# Side-chain changes in a minibinder against an HxlR-type protein

The starting design was an 85-residue helical minibinder, modelled against an HTH HxlR-type domain-containing protein from Bacteroidales.

Target sequence: MTNKNVDPAYLACPIRQVISRFGDKWSMLVLYSLHNSETGVLRFSELHKHMTDCSQKMLSSTLKNLEQYNLIHREVYPVVPPRVEYSLTDTGKSLMPAISSLIDWANLHFDDVVTKQIL

Starting design: SDRERSRMRLIFLQILFIFEEIRAAIREVERRGGEASQEAVREIREELRELFREIRRAMSGEDIEAAEPVRPRLQALLRRLRAIQ

Modelled complex:
């Protein structure tokens, strides 16, 4: 029985949960790297090459979480050693216009949200 | 093109995250204090002012070739900041 006094969104906030699934540095970089890729598919080493300050453990954890949230797809090919490839799911692809808009907003407000914080 | 715009966004996103690391590194150097450390931070801030102008020009002109070298220059500044510790 839900309490009429409390918005269910605050108790089990699906918007907050969804945003938290991709709003961190490494998740954003993974998603946009896949979005930007020529083939739409990248291997672990190809993702890591663009994120050299990300540990392999952190990248692996990031990829696992994004897969768990159905934003990326992990495909394993039965070769020796196994080849693993990552791509955006349809859900992940549908998110990219929103992420692109946020990047554009940050560019438009560069002085307010970046330079003022450093200089 | 759409692909060029997407690539520019990726470069800018990478730059934004390096700036956050630079901000944290400056804050750490300033917390520690020391006259030589503060002078080094001032020099890095002057270099950042020039890089900010270059980034603005590259982003507004959608100039990937101008934007590409900004990232390694920022990473070099970050390494200098971290070496002050």
């Amino acid at each position: 029985m839900t309490n009429k006094n409390v918005d269910p969104a605050y108790l089990a906030c699906p918007i907050r949960q969804v945003i938290s699934r991709f709003g961190d540095k490494w998740s954003m970089l993974v998603l946009y790297s896949l979005h930007n890729s020529e083939t739409g598919v990248l291997r672990f080493s190809e993702l890591h090459k663009h994120m050299t300050d990300c540990s392999q453990k952190m990248l692996s954890s990031t990829l696992k979480n994004l897969e768990q949230y159905n934003l990326i797809h992990r495909e394993v090919y039965p070769v020796v050693p196994p080849r693993v490839e990552y791509s955006l799911t349809d859900t992940g692809k549908s998110l990219m216009p929103a992420i692109s808009s946020l990047i554009d907003w940050a560019n438009l407000h560069f002085d307010d949200v970046v330079t003022k914080q450093i200089l | 093109s759409d692909r060029e715009r997407s690539r520019m966004r990726l470069i800018f996103l990478q730059i934004l995250f390096i700036f956050e690391e630079i901000r944290a590194a400056i804050r750490e150097v300033e917390r520690r204090g020391g006259e030589a450390s503060q002078e080094a931070v001032r020099e890095i801030r002057e270099e950042l002012r020039e890089l900010f102008r270059e980034i603005r020009r590259a982003m507004s002109g959608e100039d990937i070739e101008a934007a590409e070298p900004v990232r390694p220059r920022l990473q070099a500044l970050l390494r200098r900041l971290r070496a002050i510790q």

The binder's first helix lay across target Met28, Leu29, Tyr32 and Ile103, while its first and second helices together covered target Phe110, Val114, Ile118 and Leu119. Each design was compared with the parent sequence, the highest-ranked one up to that point. All structures and effects described here came from a prediction model, and real binding may differ.

## 1. Binder position 48

The first design had phenylalanine in place of Leu48, a second-helix residue that only grazed target Ile118 and Leu119. It ranked far worse. The ring reached both residues, but binder Phe52 lost target Ile118 and binder Ile55 lost target Phe110. The extra bulk probably displaced its neighbors.

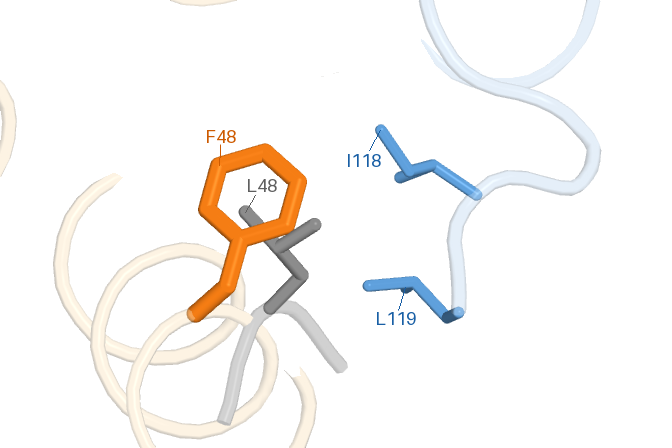
Phenylalanine in place of Leu48 near target Ile118 and Leu119, with the old side chain gray, the new one orange and the target's residues blue. Dashes in these pictures mark polar contacts in a single prediction; some don't hold up in repeat predictions, and the text doesn't count them.

## 2. Binder position 16

Phenylalanine was put in place of Leu16, which lay on the first helix in faint contact with target Ala106 and Val114. The calculation showed no preference, and leucine stayed. The ring settled against target Val114, suggesting room for a larger group but little reward for it.

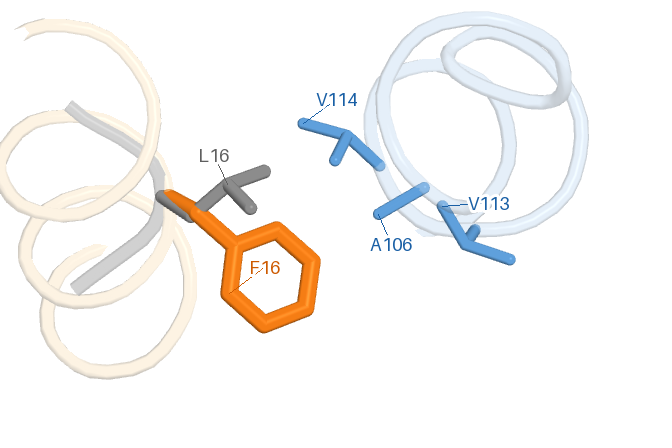
Phenylalanine in place of Leu16, with target Ala106, Val113 and Val114.

## 3. Binder position 13

Asparagine stood in place of Leu13, which sat among target Met28, Leu29, Tyr32 and Ile103. The calculation strongly disfavored it. Asn13 kept target Leu29 and Ile103 but lost Met28 and Tyr32. A polar amide was probably a poor match for this hydrophobic patch, where it would give up water with little compensation.

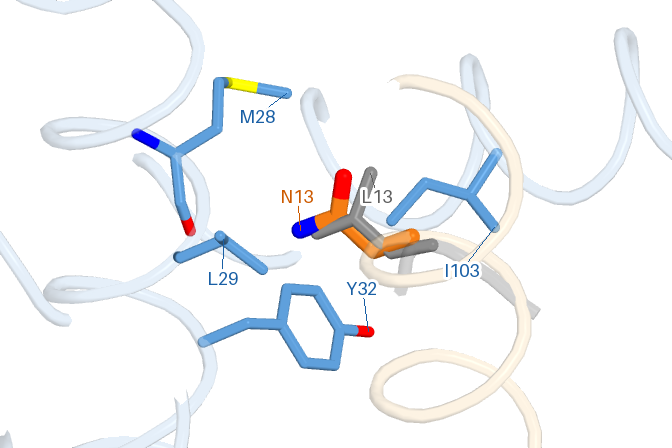
Asparagine in place of Leu13, with target Met28, Leu29, Tyr32 and Ile103.

## 4. Binder position 13

Lysine in place of Leu13 brought a long, charged side chain to the same hydrophobic patch. This change was expected to hurt greatly. The model could not place the binder reliably, so no new contacts could be read, but the cost of burying a charge was a plausible cause.

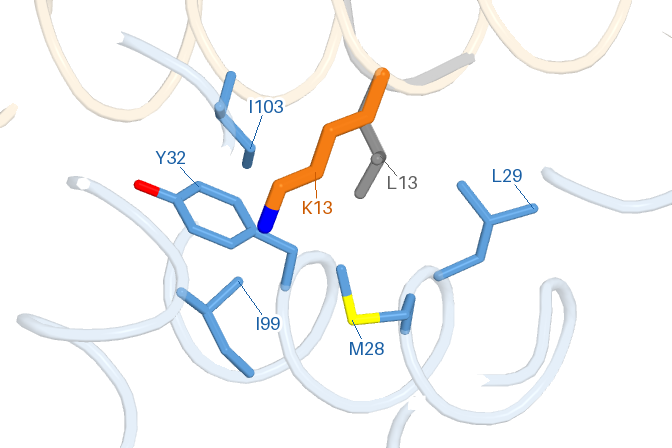
Lysine in place of Leu13, laid onto the earlier design's pose, with target Met28, Leu29, Tyr32, Ile99 and Ile103.

## 5. Binder positions 6, 10 and 45

This design combined aspartate in place of Ser6, phenylalanine in place of Leu10 and lysine in place of Arg45. Ser6 had hydrogen-bonded to target Asn36, and Leu10 had touched target Tyr32 and Asn36. Arg45, on the second helix, had met target Leu119 and bonded to the backbone of Ile118.

The design ranked better and became the parent sequence. Asp6 hydrogen-bonded to target Tyr32 and His35 and, through a backbone bond, to Asn36. Phe10 lay against target Leu29 and Tyr32, while Lys45 kept only target Leu119. Binder Arg7 lost its backbone bond to target Asn36. Richer hydrogen bonding and aromatic packing may have helped, but no change was tested alone.

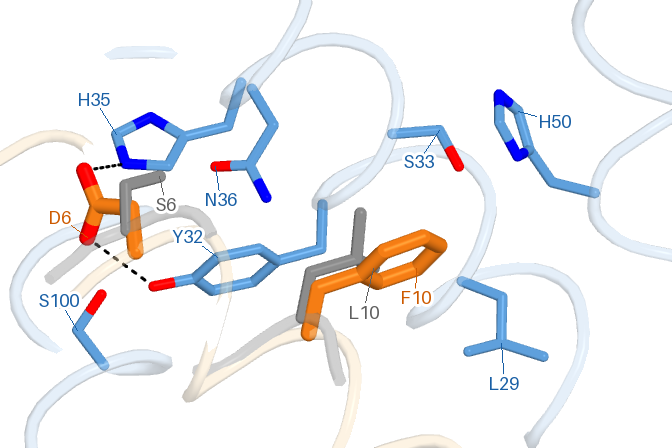
Phenylalanine in place of Leu10 and aspartate in place of Ser6, with target Leu29, Tyr32, His35 and Asn36.

## 6. Binder position 21

Aspartate was tried in place of Glu21, which formed a salt bridge with target Lys25 close to the like-charged Asp53. The ranking hardly moved, and glutamate was retained. The shorter acid kept both the attraction and the repulsion, so its length seemed unimportant.

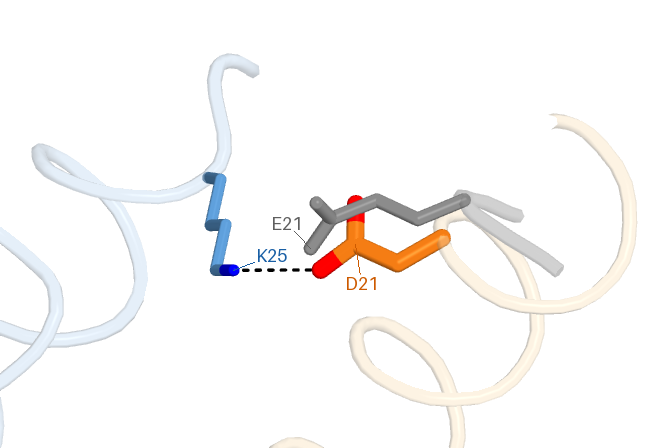
Aspartate in place of Glu21, with target Lys25.

## 7. Binder position 7

Lysine took the place of Arg7, by then only brushing target Asn36. The change was expected neither to help nor to hurt, and was not kept. Lysine preserved the charge and the marginal contact, as might be expected at an interface rim.

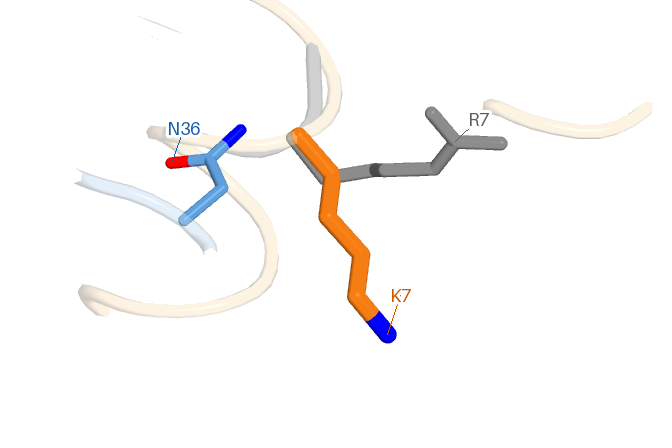
Lysine in place of Arg7, with target Asn36.

## 8. Binder positions 12, 21 and 57

Leucine in place of Phe12 came with aspartate in place of Glu21 and glutamate in place of Arg57. Phe12 had rested on target Ala106, Asn107 and Phe110, Glu21 had paired with target Lys25, and Arg57 had no lasting partner. The design ranked level with the parent sequence, which stood. Leu12 touched target Ile103 and Asn107, Asp21 kept the salt bridge, and Glu57 stayed free. Position 12 apparently did not require a ring in this combination.

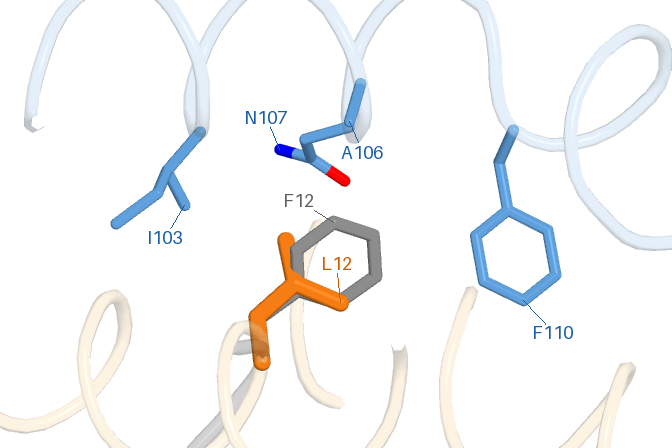
Leucine in place of Phe12, with target Ile103, Ala106, Asn107 and Phe110.

## 9. Binder positions 9, 17 and 71

The changes were asparagine in place of Arg9, methionine in place of Phe17 and asparagine in place of Arg71. Arg9 had lain along target Tyr32, Ser100 and Ile103 and formed a salt bridge with Asp104. Phe17 had touched target Lys25 and Met28, while Arg71, on the third helix, had no regular contact.

The combination was heavily disfavored. Asn9 hydrogen-bonded to target Tyr32, and binder Asp6 lost its own bond there. Met17 kept the old partners. Losing the long, charged Arg9 may have mattered, although binder Arg5 took up a salt bridge with target Asp104.

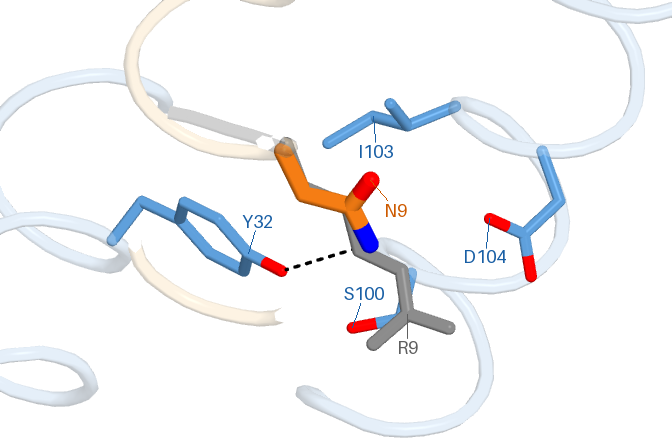
Asparagine in place of Arg9, with target Tyr32, Ser100, Ile103 and Asp104.

## 10. Binder positions 10, 17 and 19

This design carried leucine in place of Phe10, methionine in place of Phe17 and aspartate in place of Phe19. The rings had covered target Leu29 and Tyr32, Lys25 and Met28, and Phe110, Val114 and Ile118, respectively. It ranked far below the parent sequence. Leu10 and Met17 still made contact, but Asp19 scarcely reached the target, and binder Leu13 lost target Tyr32 and Ile103. An acid facing a hydrophobic surface was a likely contributor, though not an isolated one.

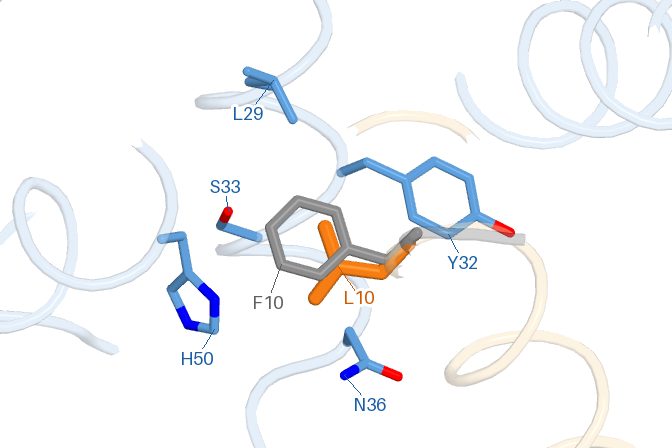
Leucine in place of Phe10, with target Leu29, Tyr32, Asn36 and His50.

## 11. Binder positions 9, 13 and 21

Asparagine in place of Arg9 was joined by tyrosine in place of Leu13 and lysine in place of Glu21. The old residues had engaged target Asp104, the patch around Tyr32, and Lys25, respectively. Together the changes were expected to hurt severely. Asn9 hydrogen-bonded to target Asp104, and Lys21 formed a salt bridge with target Asp53. Tyr13, however, lacked leucine's contact with target Tyr32, and binder Asp6 and Phe17 also lost contacts, possibly through crowding by the ring.

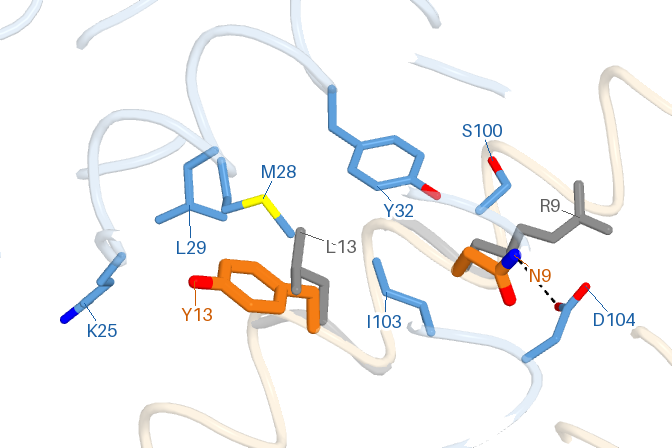
Tyrosine in place of Leu13 and asparagine in place of Arg9, with target Met28, Leu29, Tyr32, Ile103 and Asp104.

## 12. Binder position 55

Threonine was placed at the site of Ile55, a second-helix residue resting against target Phe110. The calculation favored this design, making it the new parent sequence. Thr55 kept that contact, and binder Leu16 gained one with target Ala106. The smaller, still branched side chain may have let the helices settle closer to the target.

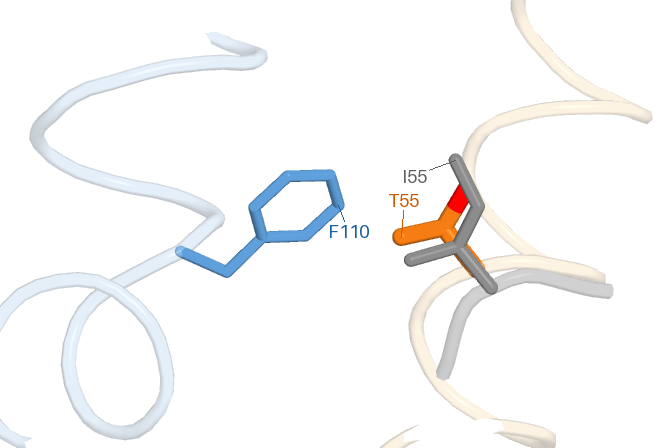
Threonine in place of Ile55, with target Phe110.

## 13. Binder positions 39, 66 and 73

Arginine in place of Glu39, arginine in place of Ala66 and lysine in place of Arg73 altered second- and third-helix sites with no persistent target contact. The ranking was essentially unchanged, and none was adopted. The new side chains found no partners either, which probably made the added positive charge immaterial.

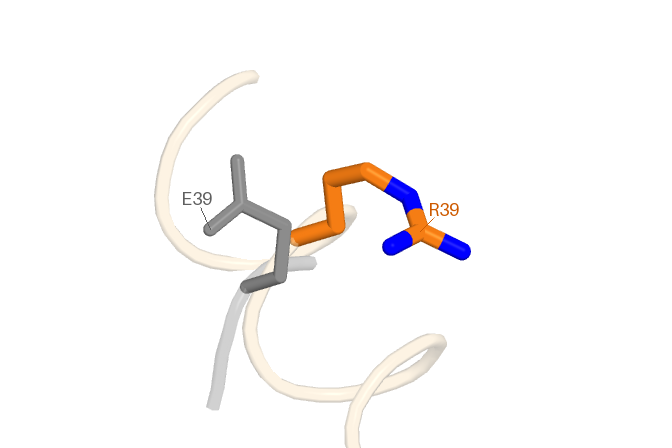
Arginine in place of Glu39, with no target residue near enough to draw.

## 14. Binder position 22

Methionine went in place of Ile22, a first-helix residue that did not engage the target. The calculation was indifferent, so isoleucine remained. Met22 also stayed clear, and a new hydrogen bond from binder Arg27 to the backbone of target Gln117 brought no evident benefit.

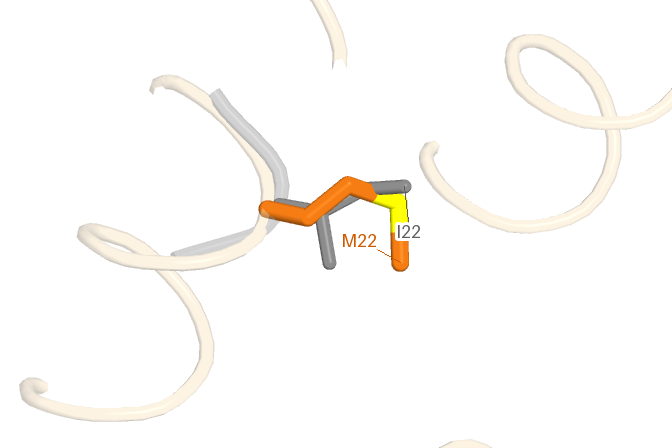
Methionine in place of Ile22, with no target residue in drawing range.

## 15. Binder positions 13, 23 and 75

Tyrosine in place of Leu13 accompanied phenylalanine in place of Arg23 and lysine in place of Gln75. Leu13 had occupied the patch around target Tyr32, Arg23 had touched target Gln117 and Ile118, and Gln75 had skimmed target Asp53.

The design ranked much worse. Phe23 kept only target Ile118, and Lys75 remained marginal. As in design 11, Tyr13 missed target Tyr32, binder Asp6 lost its bond to that residue, and binder Phe17 lost target Met28. The repetition suggested that tyrosine fitted poorly, although it was never tested alone.

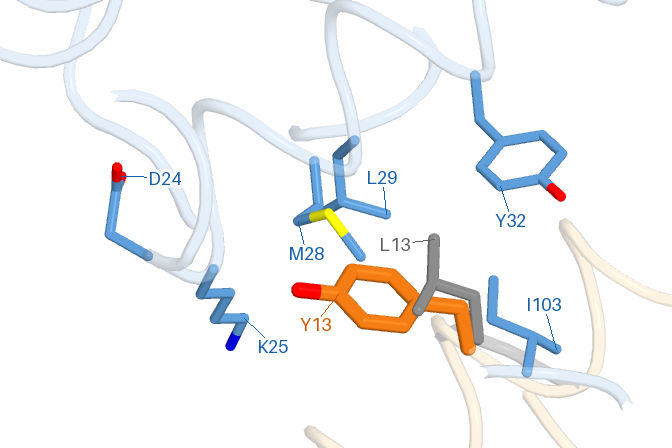
Tyrosine in place of Leu13, with target Met28, Leu29, Tyr32 and Ile103.

## 16. Binder positions 9, 10 and 19

Here histidine stood in place of Arg9, leucine in place of Phe10 and aspartate in place of Phe19. Arg9 had paired with target Asp104, Phe10 had met target Leu29, Tyr32 and His50, and Phe19 had covered target Phe110, Val114 and Ile118. The calculation strongly disfavored the set. No dependable binding geometry emerged, perhaps because both main contact regions were disturbed at once.

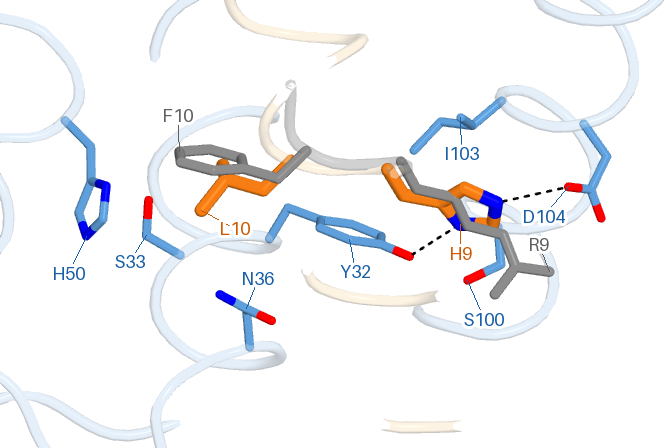
Histidine in place of Arg9 and leucine in place of Phe10, with target Tyr32, His50, Ile103 and Asp104.

## 17. Binder positions 10, 26 and 52

This design had glutamine in place of Phe10, leucine in place of Ile26 and threonine in place of Phe52. Phe10 had touched target Leu29, Tyr32 and His50, Ile26 had grazed target Ile118, and Phe52 had spanned target Phe110, Thr115, Ile118 and Leu119.

The changes were expected to hurt. Gln10 stayed against target Tyr32 and hydrogen-bonded to Ser33 and Asn36, Leu26 remained peripheral, and Thr52 reached only target Thr115. The new bonds apparently did not repay the lost aromatic packing.

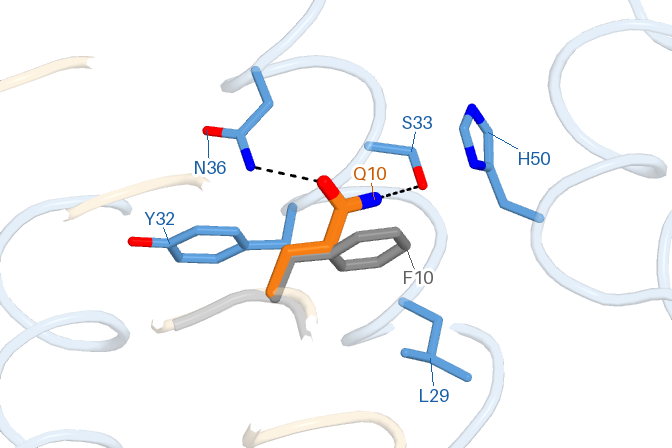
Glutamine in place of Phe10, with target Leu29, Tyr32, Ser33, Asn36 and His50.

## 18. Binder position 32

Asparagine was introduced in place of binder Arg32, a first-helix residue away from the interface. The design ranked about equally and was set aside. Asn32 made no lasting contact, and bonds from binder Arg27 to the backbone of target Gln117 and Ile118 seemed to add little.

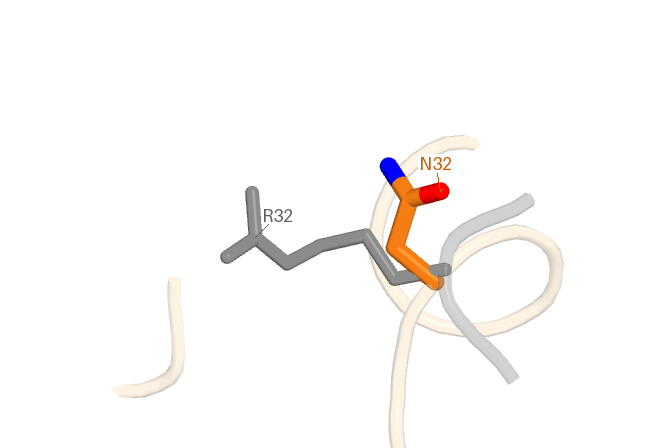
Asparagine in place of Arg32, with no target residue close enough to show.

## 19. Binder position 29

Isoleucine in place of binder Val29 enlarged a first-helix side chain that had no regular target partner. It was neither favored nor disfavored, and valine was kept. Ile29 also stayed out of contact, the likely reason it made no difference.

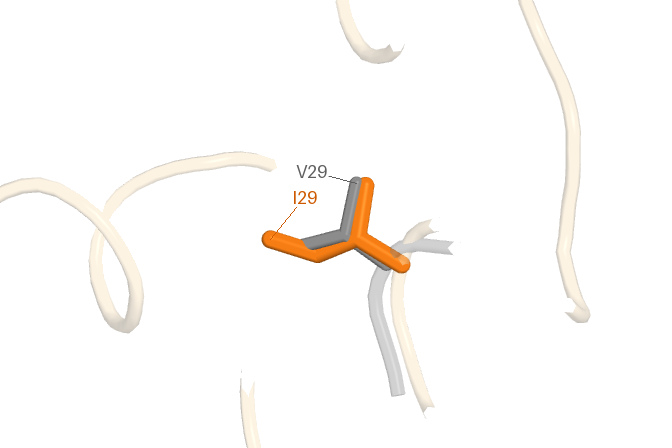
Isoleucine in place of Val29, with no target residue nearby to draw.

## What the target wanted from a binder

Design 12 was the best overall. It carried Asp6, Phe10, Lys45 and Thr55, ranked better than the start and had a confidently predicted interface.

Final design: SDRERDRMRFIFLQILFIFEEIRAAIREVERRGGEASQEAVREIKEELRELFRETRRAMSGEDIEAAEPVRPRLQALLRRLRAIQ

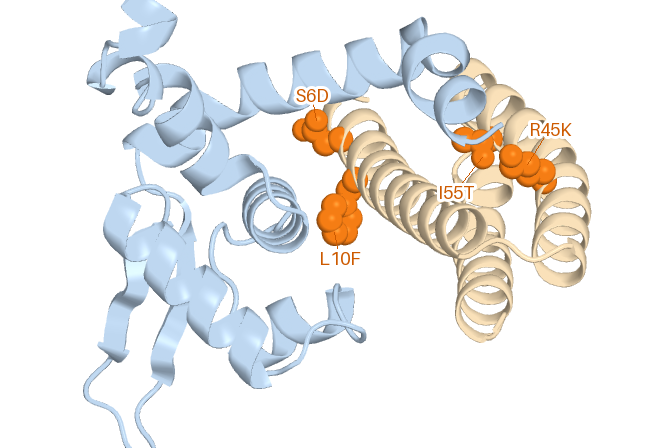
The final complex, with the target pale blue, the binder pale orange and the side chains that differ from the start as orange spheres.

The predictions favored hydrophobic cover on two target surfaces. Around target Met28, Leu29, Tyr32 and Ile103, the clearest preference was for leucine at binder position 13, flanked by Phe10 and Phe17. Around target Phe110, Val114, Ile118 and Leu119, they favored keeping binder Phe19 and Phe52, with the smaller threonine at position 55. At the edges, the preferred design paired binder Asp6 with target Tyr32 and His35, Arg9 with target Asp104, and an acid at position 21 with target Lys25. Apart from positions 13 and 55, and the tolerance of either acid at 21, these preferences rested on combined changes.

The predictions argued against polar or charged residues at binder position 13 and a ring at position 48. Less directly, they argued against tyrosine at 13, shorter side chains at 9, aspartate at 19 and threonine at 52. Changes away from the interface were expected to offer little.